A binder at this site has to satisfy a chemically mixed surface, where charged side chains, aromatic rings and backbone polar groups lie close together. Covering the rings can pay, but burying a polar group without a partner usually costs. The target is pyridoxamine 5'-phosphate oxidase from Bacillota, and the binder is a 69-residue minibinder. Nothing is measured in a lab: all structures and outcomes are computed predictions.

Target sequence: MNTFESADALLTQQLGSDVIIALATRTEDGVNVRTVDGYYKNGSIYVVTYEASHKMQEIKADRHVAVCKDLMCAQGIGINLGSPRLAHNKALREELKEVFSAFYDRHVNEDDPLTCILEIQLTNAVAFSKDTKYRIDFINKTATAAPFVNDIVE

Starting binder: QTFDIENSKDPFLRRVMDRYRDEARRFARENGLGPKLTLEELQRFTNETLAPIDPALAAEMRNWLKQFS

This is the structural model for those sequences.
């Protein structure tokens, strides 16, 4: 398994389920940040959200975003995939209903035309296993690995 | 985006208001607000009014509100 494939496997292990992450978005004169429920798959993080939300309006104006969870951090671009009910979202919607089953049926109103799926296509990331630091380039599908000693805890 | 105390279109918000509409009206009145709350105003209602009387529903409300931030 090459280094990029190892990095992808690590991100899938850490973020390939319903995971709370911080999402930063640009504003005209600053940055906003909030938590979202995210799901990492194949170089993207998916979020079920709302077009009229602050995050989606800010992404509409400037698609560049950043995310972090624990020591992992990444940059990417936000893409509004539209309503889960759109035909091209059928398979993704079924997957997201399963992944986000803790809240999807109770809190996601699919009948609201402003309900939408956000895809954060990652461009680069830094991620950490127990003993390895990965620097990841999603554009070129490359990564580097170096020894890492976690001395923050204990 | 606004959240209507009297005529909530969202099923989750409607359930909350069906149970706590009087408390939401009192919150709005005491703060000089109309029946349509902003996100920040609904967050305040959740934390200041709802959480002391129904902490489980307030926690669920905070989770539901994340989609709008």
């Amino acid at each position: 398994m090459n280094t990029f494939e190892s990095a992808d496997a690590l991100l899938t292990q850490q973020l390939g389920s319903d995971v709370i992450i911080a999402l930063a978005t640009r504003t005209e004169d600053g940055v906003n940040v909030r938590t979202v429920d995210g799901y990492y798959k194949n170089g993207s993080i998916y979020v079920v959200t709302y077009e009229a939300s602050h995050k989606m309006q800010e992404i509409k104006a400037d698609r560049h975003v950043a995310v972090c969870k624990d020591l992992m951090c990444a940059q990417g671009i936000g893409i509004n995939l539209g309503s889960p009910r759109l035909a091209h979202n059928k398979a993704l919607r079924e997957e997201l209903k399963e992944v986000f089953s803790a809240f999807y049926d109770r809190h996601v109103n699919e009948d609201d035309p402003l309900t939408c799926i956000l895809e954060i296509q990652l461009t680069n990331a830094v991620a950490f296993s127990k003993d390895t630091k990965y620097r990841i380039d999603f554009i070129n599908k490359t990564a580097t690995a170096a020894p890492f000693v976690n001395d923050i805890v204990e | 985006q606004t959240f209507d105390i009297e005529n909530s279109k969202d099923p989750f918000l409607r359930r909350v208001m069906d149970r706590y509409r009087d408390e939401a009206r009192r919150f709005a009145r005491e703060n000089g607000l109309g029946p349509k709350l902003t996100l920040e105003e609904l967050q305040r209602f959740t934390n200041e009014t709802l959480a002391p009387i129904d902490p489980a529903l307030a926690a669920e409300m905070r989770n539901w509100l994340k989609q709008f931030s």

Edits are always to the binder. Each variant is built on and compared with the reference, the best design so far, which is initially the starting binder.

## Variant 1: D10N, E60Y, Q67E

Binder D10, in a loop, grazes target N109. In helix 3, E60 pairs with target R106 and hydrogen-bonds to H107, while Q67 hydrogen-bonds to target T49, K55 and the H107 backbone. The calculation strongly disfavors the variant and finds no reliable pose. Glutamate cannot donate a hydrogen bond as glutamine does, which may compound the loss of the acid at 60.

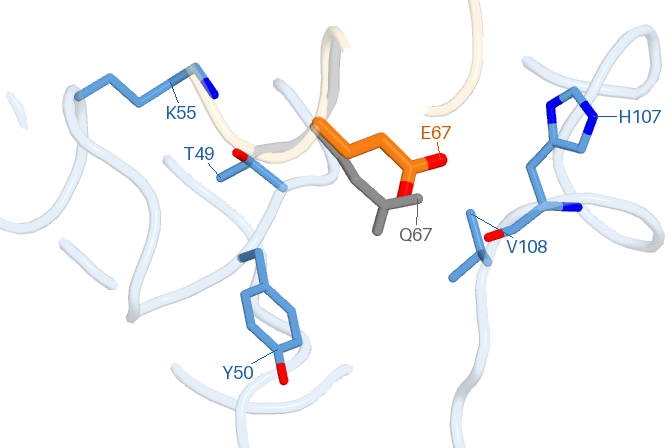
Q67E, laid onto the earlier design's pose near target T49, K55 and H107, with the old side chain gray, the new one orange and target residues blue. The close-ups each come from a single predicted structure, whose polar contacts are dashed; a bond that most other predictions lack is treated as absent in the text.

## Variant 2: E60Y, Q67W, S69T

The same E60 and Q67 change along with the binder's terminal S69, whose backbone bonds to target H54 and K55. This combination is disfavored. W67 spreads over target T49, Y50, H107, V108 and T115, and T69 reaches R34, but Y60 only rests against R106. The added packing may not repay the lost salt bridge.

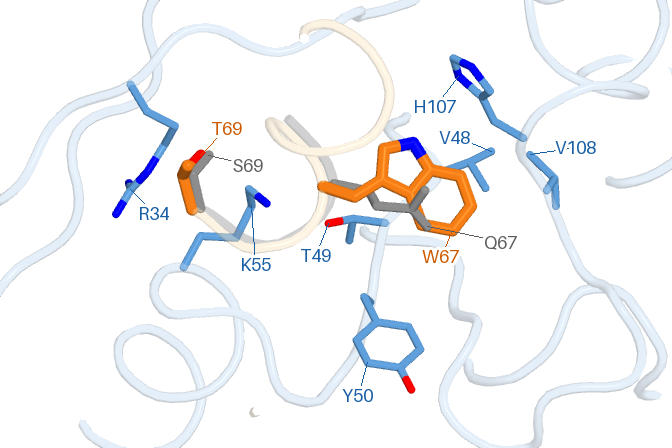
Q67W and S69T near target R34, T49, Y50 and H107.

## Variant 3: K66V, F68K

Near the end of helix 3, binder K66 forms a salt bridge with target D37, and F68 lies against target Y50. The calculation strongly disfavors the pair, leaving no dependable pose. Lysine lacks a flat face to offer Y50, and valine is a poor helix former, so either edit could contribute.

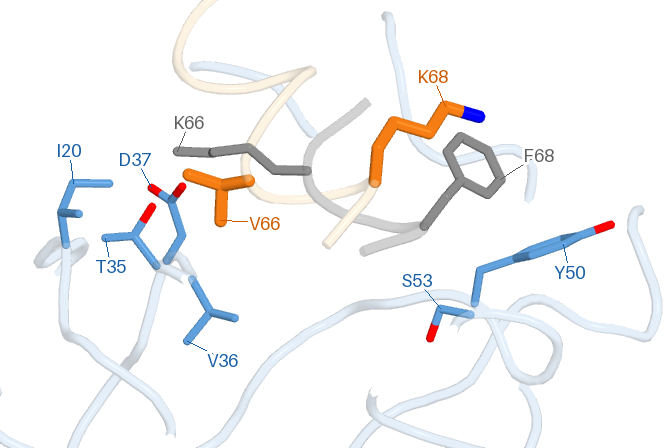
K66V and F68K near target T35, D37 and Y50.

## Variant 4: P11E, L39A, N63L

Binder P11 in helix 1 rests on target N109, L39 in helix 2 brushes H54, and N63 in helix 3 sits against H107. The result is strongly disfavored. Neither E11 nor A39 keeps a steady contact, and L63 only skims target H107. Loosening several parts of the interface at once probably explains the drop.

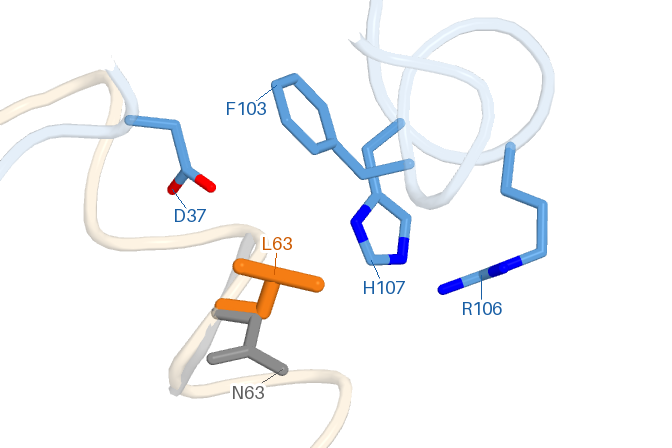
N63L near target D37, F103, R106 and H107.

## Variant 5: N63V, K66L

Binder N63 touches target H107, and K66 bonds to target D37 through its charge and to K55 through its backbone. The calculation favors this variant, which becomes the reference. V63 still meets H107 and L66 keeps the backbone bond, so the D37 salt bridge is dispensable here. No new contact explains the gain, though removing a positive charge near target K55 might help.

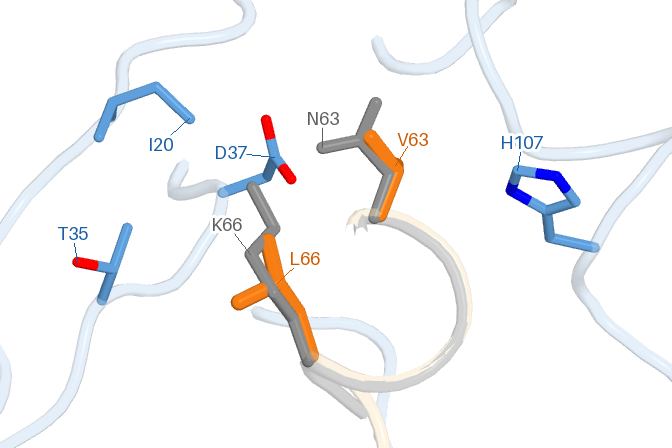
K66L and N63V near target I20, T35, D37 and H107.

## Variant 6: E60I, S69D

Binder E60 holds target R106 and H107. S69 now leans on target R34, with backbone bonds to H54 and K55. These edits are strongly disfavored, and the binder cannot be placed with confidence. Isoleucine can make neither the salt bridge nor the side-chain hydrogen bond of E60, a plausible cause, although D69 may share the blame.

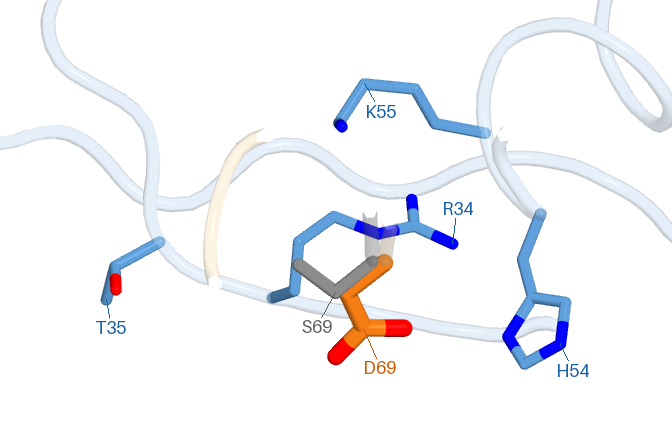
S69D near target R34, T35, H54 and K55.

## Variant 7: Q1A, K9E, F68V

Binder Q1 and F68, from opposite ends of the chain, both contact target Y50, while loop residue K9 grazes N109. The calculation strongly disfavors the variant and yields no trustworthy pose. Shrinking both partners of Y50 probably leaves its ring poorly covered. The role of the charge reversal at 9 is unknown.

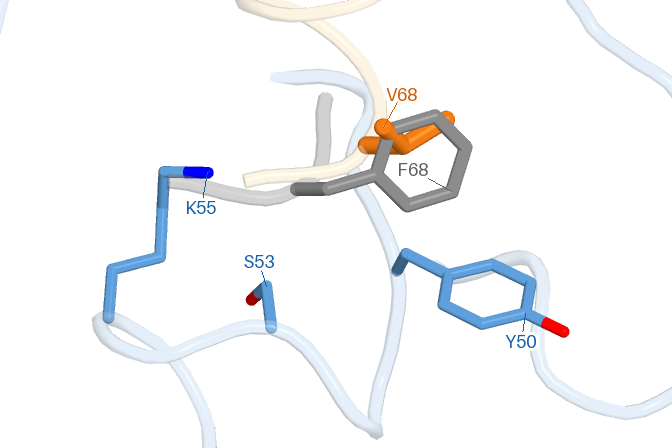
F68V, laid onto the earlier design's pose, near target Y50, S53 and K55.

## Variant 8: P11N, L39Y

Binder P11 lies against target N109, and L39 makes slight contact with H54. The pair is strongly disfavored. N11 has no steady partner, and Y39 still only brushes H54. Binder residues 68 and 69 lose their backbone bonds to target H54 as others form to Y50 and K55, suggesting that the C-terminus shifts. Proline may also matter for shaping the start of helix 1.

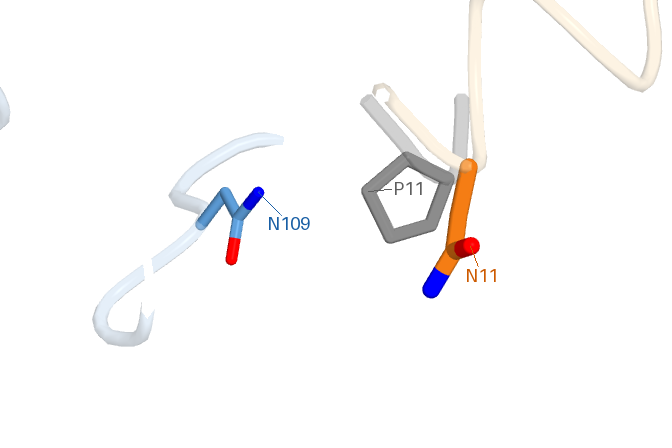
P11N beside target N109.

## Variant 9: V63H, Q67I, F68Y

Along helix 3, binder V63 contacts target H107, Q67 hydrogen-bonds to T49, K55 and H107, and F68 covers Y50. The calculation favors the trio, and it is carried forward as the reference.

H63 hydrogen-bonds to target D37 and meets F103, a polar ring suiting a spot with both an acid and an aromatic. I67 gives up the side-chain bond to H107 but keeps the backbone bonds and fits against T49 and H107. Y68 preserves the phenylalanine's contacts. The gain plausibly comes from 63 or 67, but no edit is isolated.

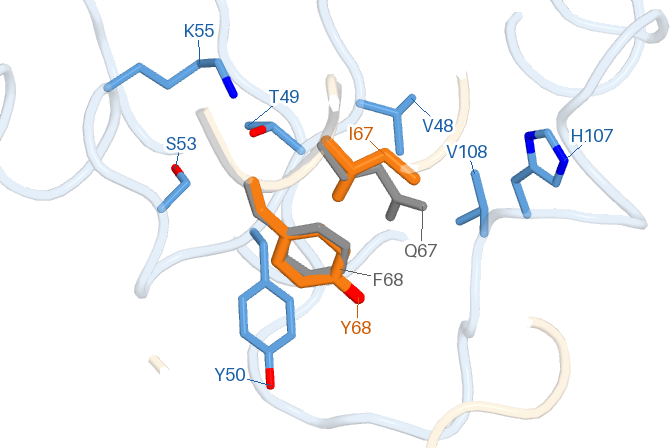
Q67I and F68Y near target T49, Y50, K55 and H107.

## Variant 10: F12Q, R15Q, I67Y

In helix 1, binder F12 rests on target H107, and R15 bonds to the R106 backbone despite their like charges. I67 sits against target T49 and H107. The variant is strongly disfavored, with no reliable pose. Any relief of charge repulsion seems outweighed by replacing two hydrophobic partners of H107.

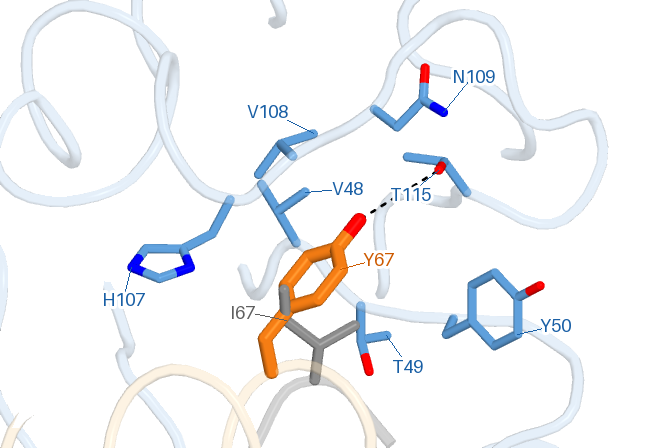
I67Y near target T49, Y50, H107 and V108.

## Variant 11: T49V, E60D

The binder's own T49, in helix 2, has no steady target contact, while E60 engages target R106 and H107. The calculation is about neutral, so the reference stays. V49 also makes no steady contact, and D60 retains both the salt bridge and the hydrogen bond. Keeping the carboxylate appears to matter more than its reach.

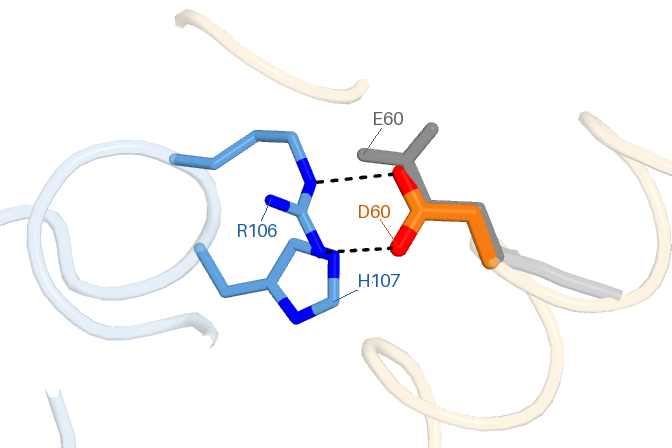
E60D beside target R106 and H107.

## Variant 12: Q1L, F12M, I67V

Binder Q1 touches target Y50, F12 touches H107, and I67 spans T49 and H107. The calculation strongly disfavors these edits. L1 and M12 keep their partners, but the shorter V67 no longer reaches H107. Binder H63 and W64 gain bonds to H107, while P11 leaves target N109 and Y68 loses its backbone bond to H54. Even conservative edits may reseat the binder.

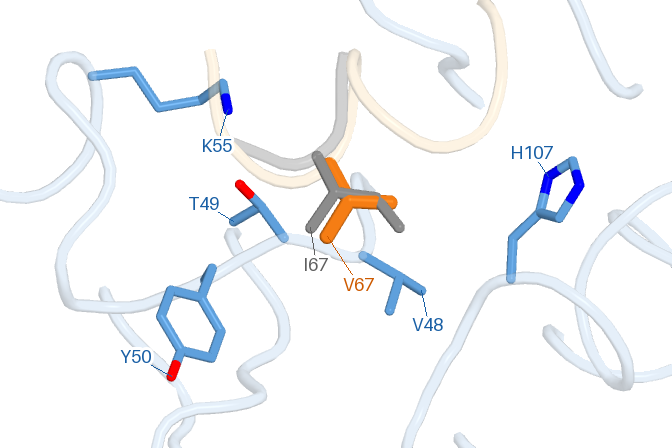
I67V near target T49, Y50, K55 and H107.

## Variant 13: F12Y, E60W, I67E

Binder F12, E60 and I67 all contact target H107, and E60 also pairs with R106. This set is strongly disfavored, and no dependable pose emerges. It removes the acid beside R106 and puts one where a hydrophobic side chain fitted. Either could be costly, which leaves the milder F12Y hard to judge.

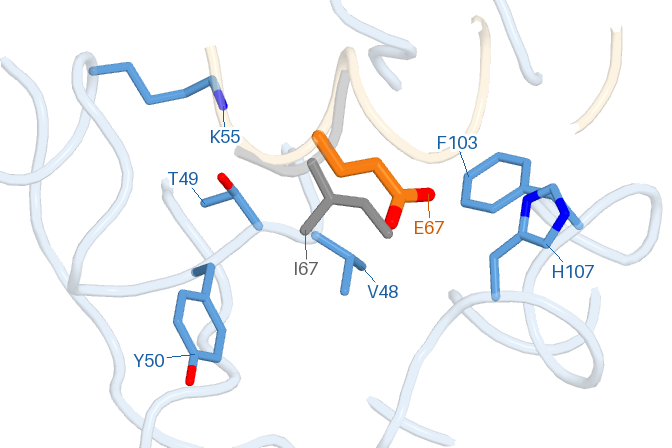
I67E, laid onto the earlier design's pose, near target T49, Y50, F103 and H107.

## Variant 14: Q1M, E60D, W64K

Binder Q1 lies on target Y50, E60 holds R106 and H107, and W64 in helix 3 rests against H107. The variant is favored by the calculation and takes over as the reference.

M1 extends to target A52 as well as Y50, and D60 keeps the salt bridge. K64 lies along H107 and hydrogen-bonds to its backbone, while binder H63 also bonds to H107 and F12 reaches R106. Because E60D was part of a neutral pair in variant 11, M1 and K64 are the likelier contributors, though neither is tested alone.

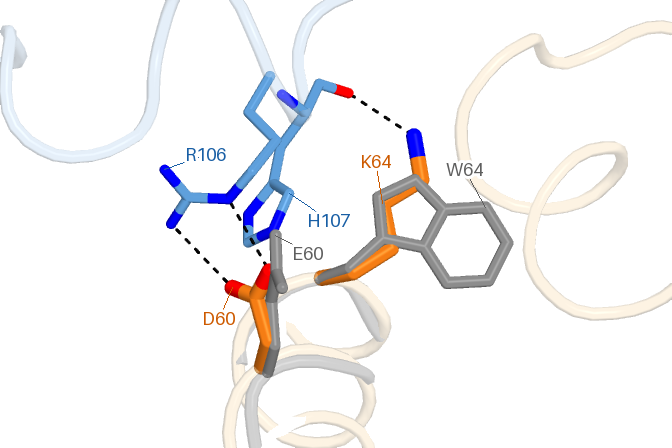
E60D and W64K beside target R106 and H107.

## Variant 15: D10I, Y68H

Binder D10 grazes target H107 and N109. Y68 covers target Y50 and makes a backbone bond to H54. The calculation strongly disfavors the pair and cannot settle on a pose. Histidine's smaller, more polar ring may cover Y50 poorly. An aspartate just before a helix often caps it, so D10I could also unsettle helix 1.

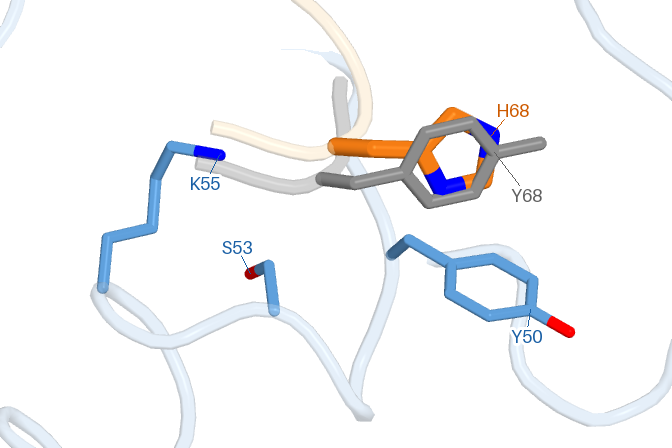
Y68H near target Y50, S53 and K55.

## Variant 16: H63M, K64R

Binder H63 hydrogen-bonds to target D37 and H107 and touches F103, while K64 bonds to the H107 backbone. The outcome is strongly disfavored. M63 keeps only the F103 contact. R64 adds a bond to the target R106 backbone, but binder P11, F12 and L66 lose contact with target N109, R106 and T35, respectively. Losing the histidine's bonds is a likely cause, although the bulkier arginine may also shift the binder.

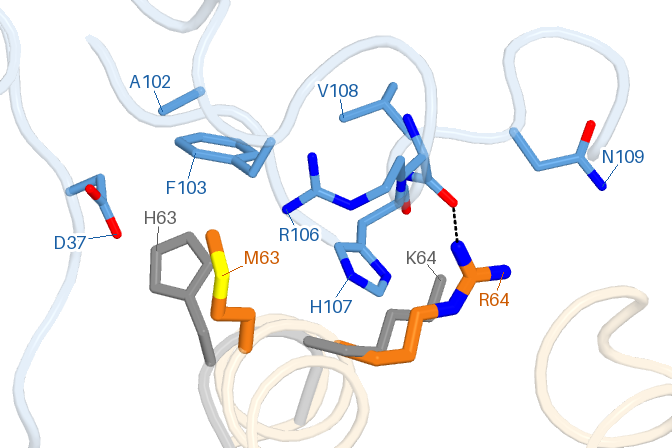
H63M and K64R near target D37, F103, R106 and H107.

## Variant 17: H63Q, K64Y, S69Q

Binder H63 links target D37 and H107, K64 bonds to the H107 backbone, and S69 leans on R34. The calculation disfavors the variant. Q63 and Y64 both touch H107 but make none of the former hydrogen bonds. Q69 leaves R34, and binder Y68 loses its backbone bond to target H54. Packing alone seems an incomplete substitute for these polar contacts.

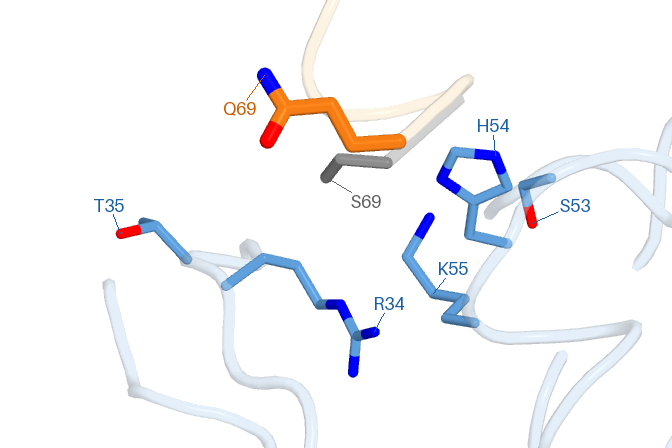
S69Q near target R34, H54 and K55.

## Variant 18: L39Y, H63Q, K64Y

The same edits to binder H63 and K64, the partners of target D37 and H107, now accompany a change to L39, which brushes target H54. This too is disfavored. Y39 has no steady contact, Q63 touches F103 and H107, and Y64 touches H107. The hydrogen bonds from 63 and 64 are again absent, as is the Y68 bond to H54. The repeated pattern implicates the shared pair without separating its members.

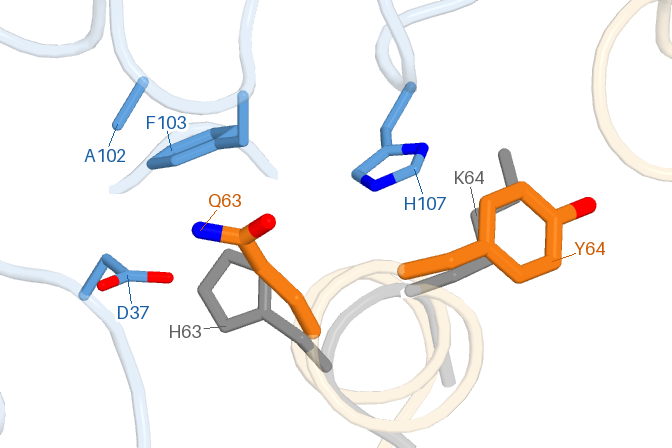
H63Q and K64Y near target D37, F103 and H107.

## The final design

The overall best is variant 14, which carries Q1M, E60D, N63H, W64K, K66L, Q67I and F68Y relative to the start. The calculation strongly favors it over the starting binder and predicts its interface with confidence.

Final binder: MTFDIENSKDPFLRRVMDRYRDEARRFARENGLGPKLTLEELQRFTNETLAPIDPALAADMRHKLLIYS

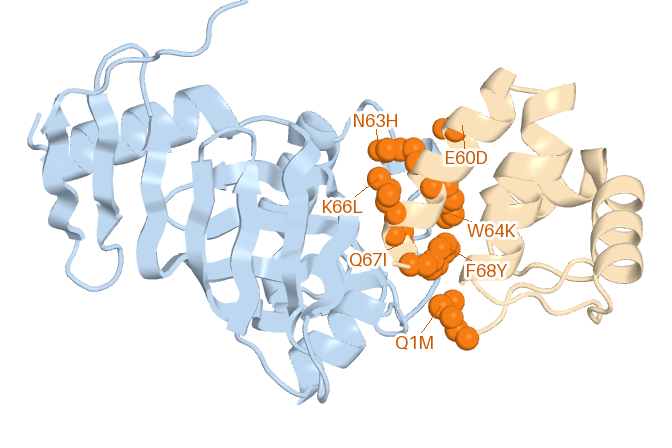
The whole final complex, with the target pale blue, the binder pale orange and side chains that differ from the start as orange spheres.

## What the target wants

The predictions favor an interface carried by the binder's helix 3 and C-terminus, with target H107 as its hub. Binder position 60 is best served by an acid, aspartate or glutamate, facing target R106. Histidine at 63 links target D37 and H107, and lysine at 64 bonds to the H107 backbone. Leucine suits 66 beside target T35, as isoleucine suits 67 against T49 and H107.

Target Y50 is best covered by phenylalanine or tyrosine at binder 68, with methionine at 1 alongside. Binder P11 and F12 support the contact around target R106, H107 and N109, and the backbone of binder residues 66 to 69 bonds to target T49, H54 and K55.

Since every variant combines edits, the warnings are inferences. The predictions argue against removing the acid at 60, replacing P11 or F12, putting an acid, a valine or a large ring at 67, or losing the six-membered ring at 68. They also discourage trading the hydrogen bonds at 63 and 64 for packing alone.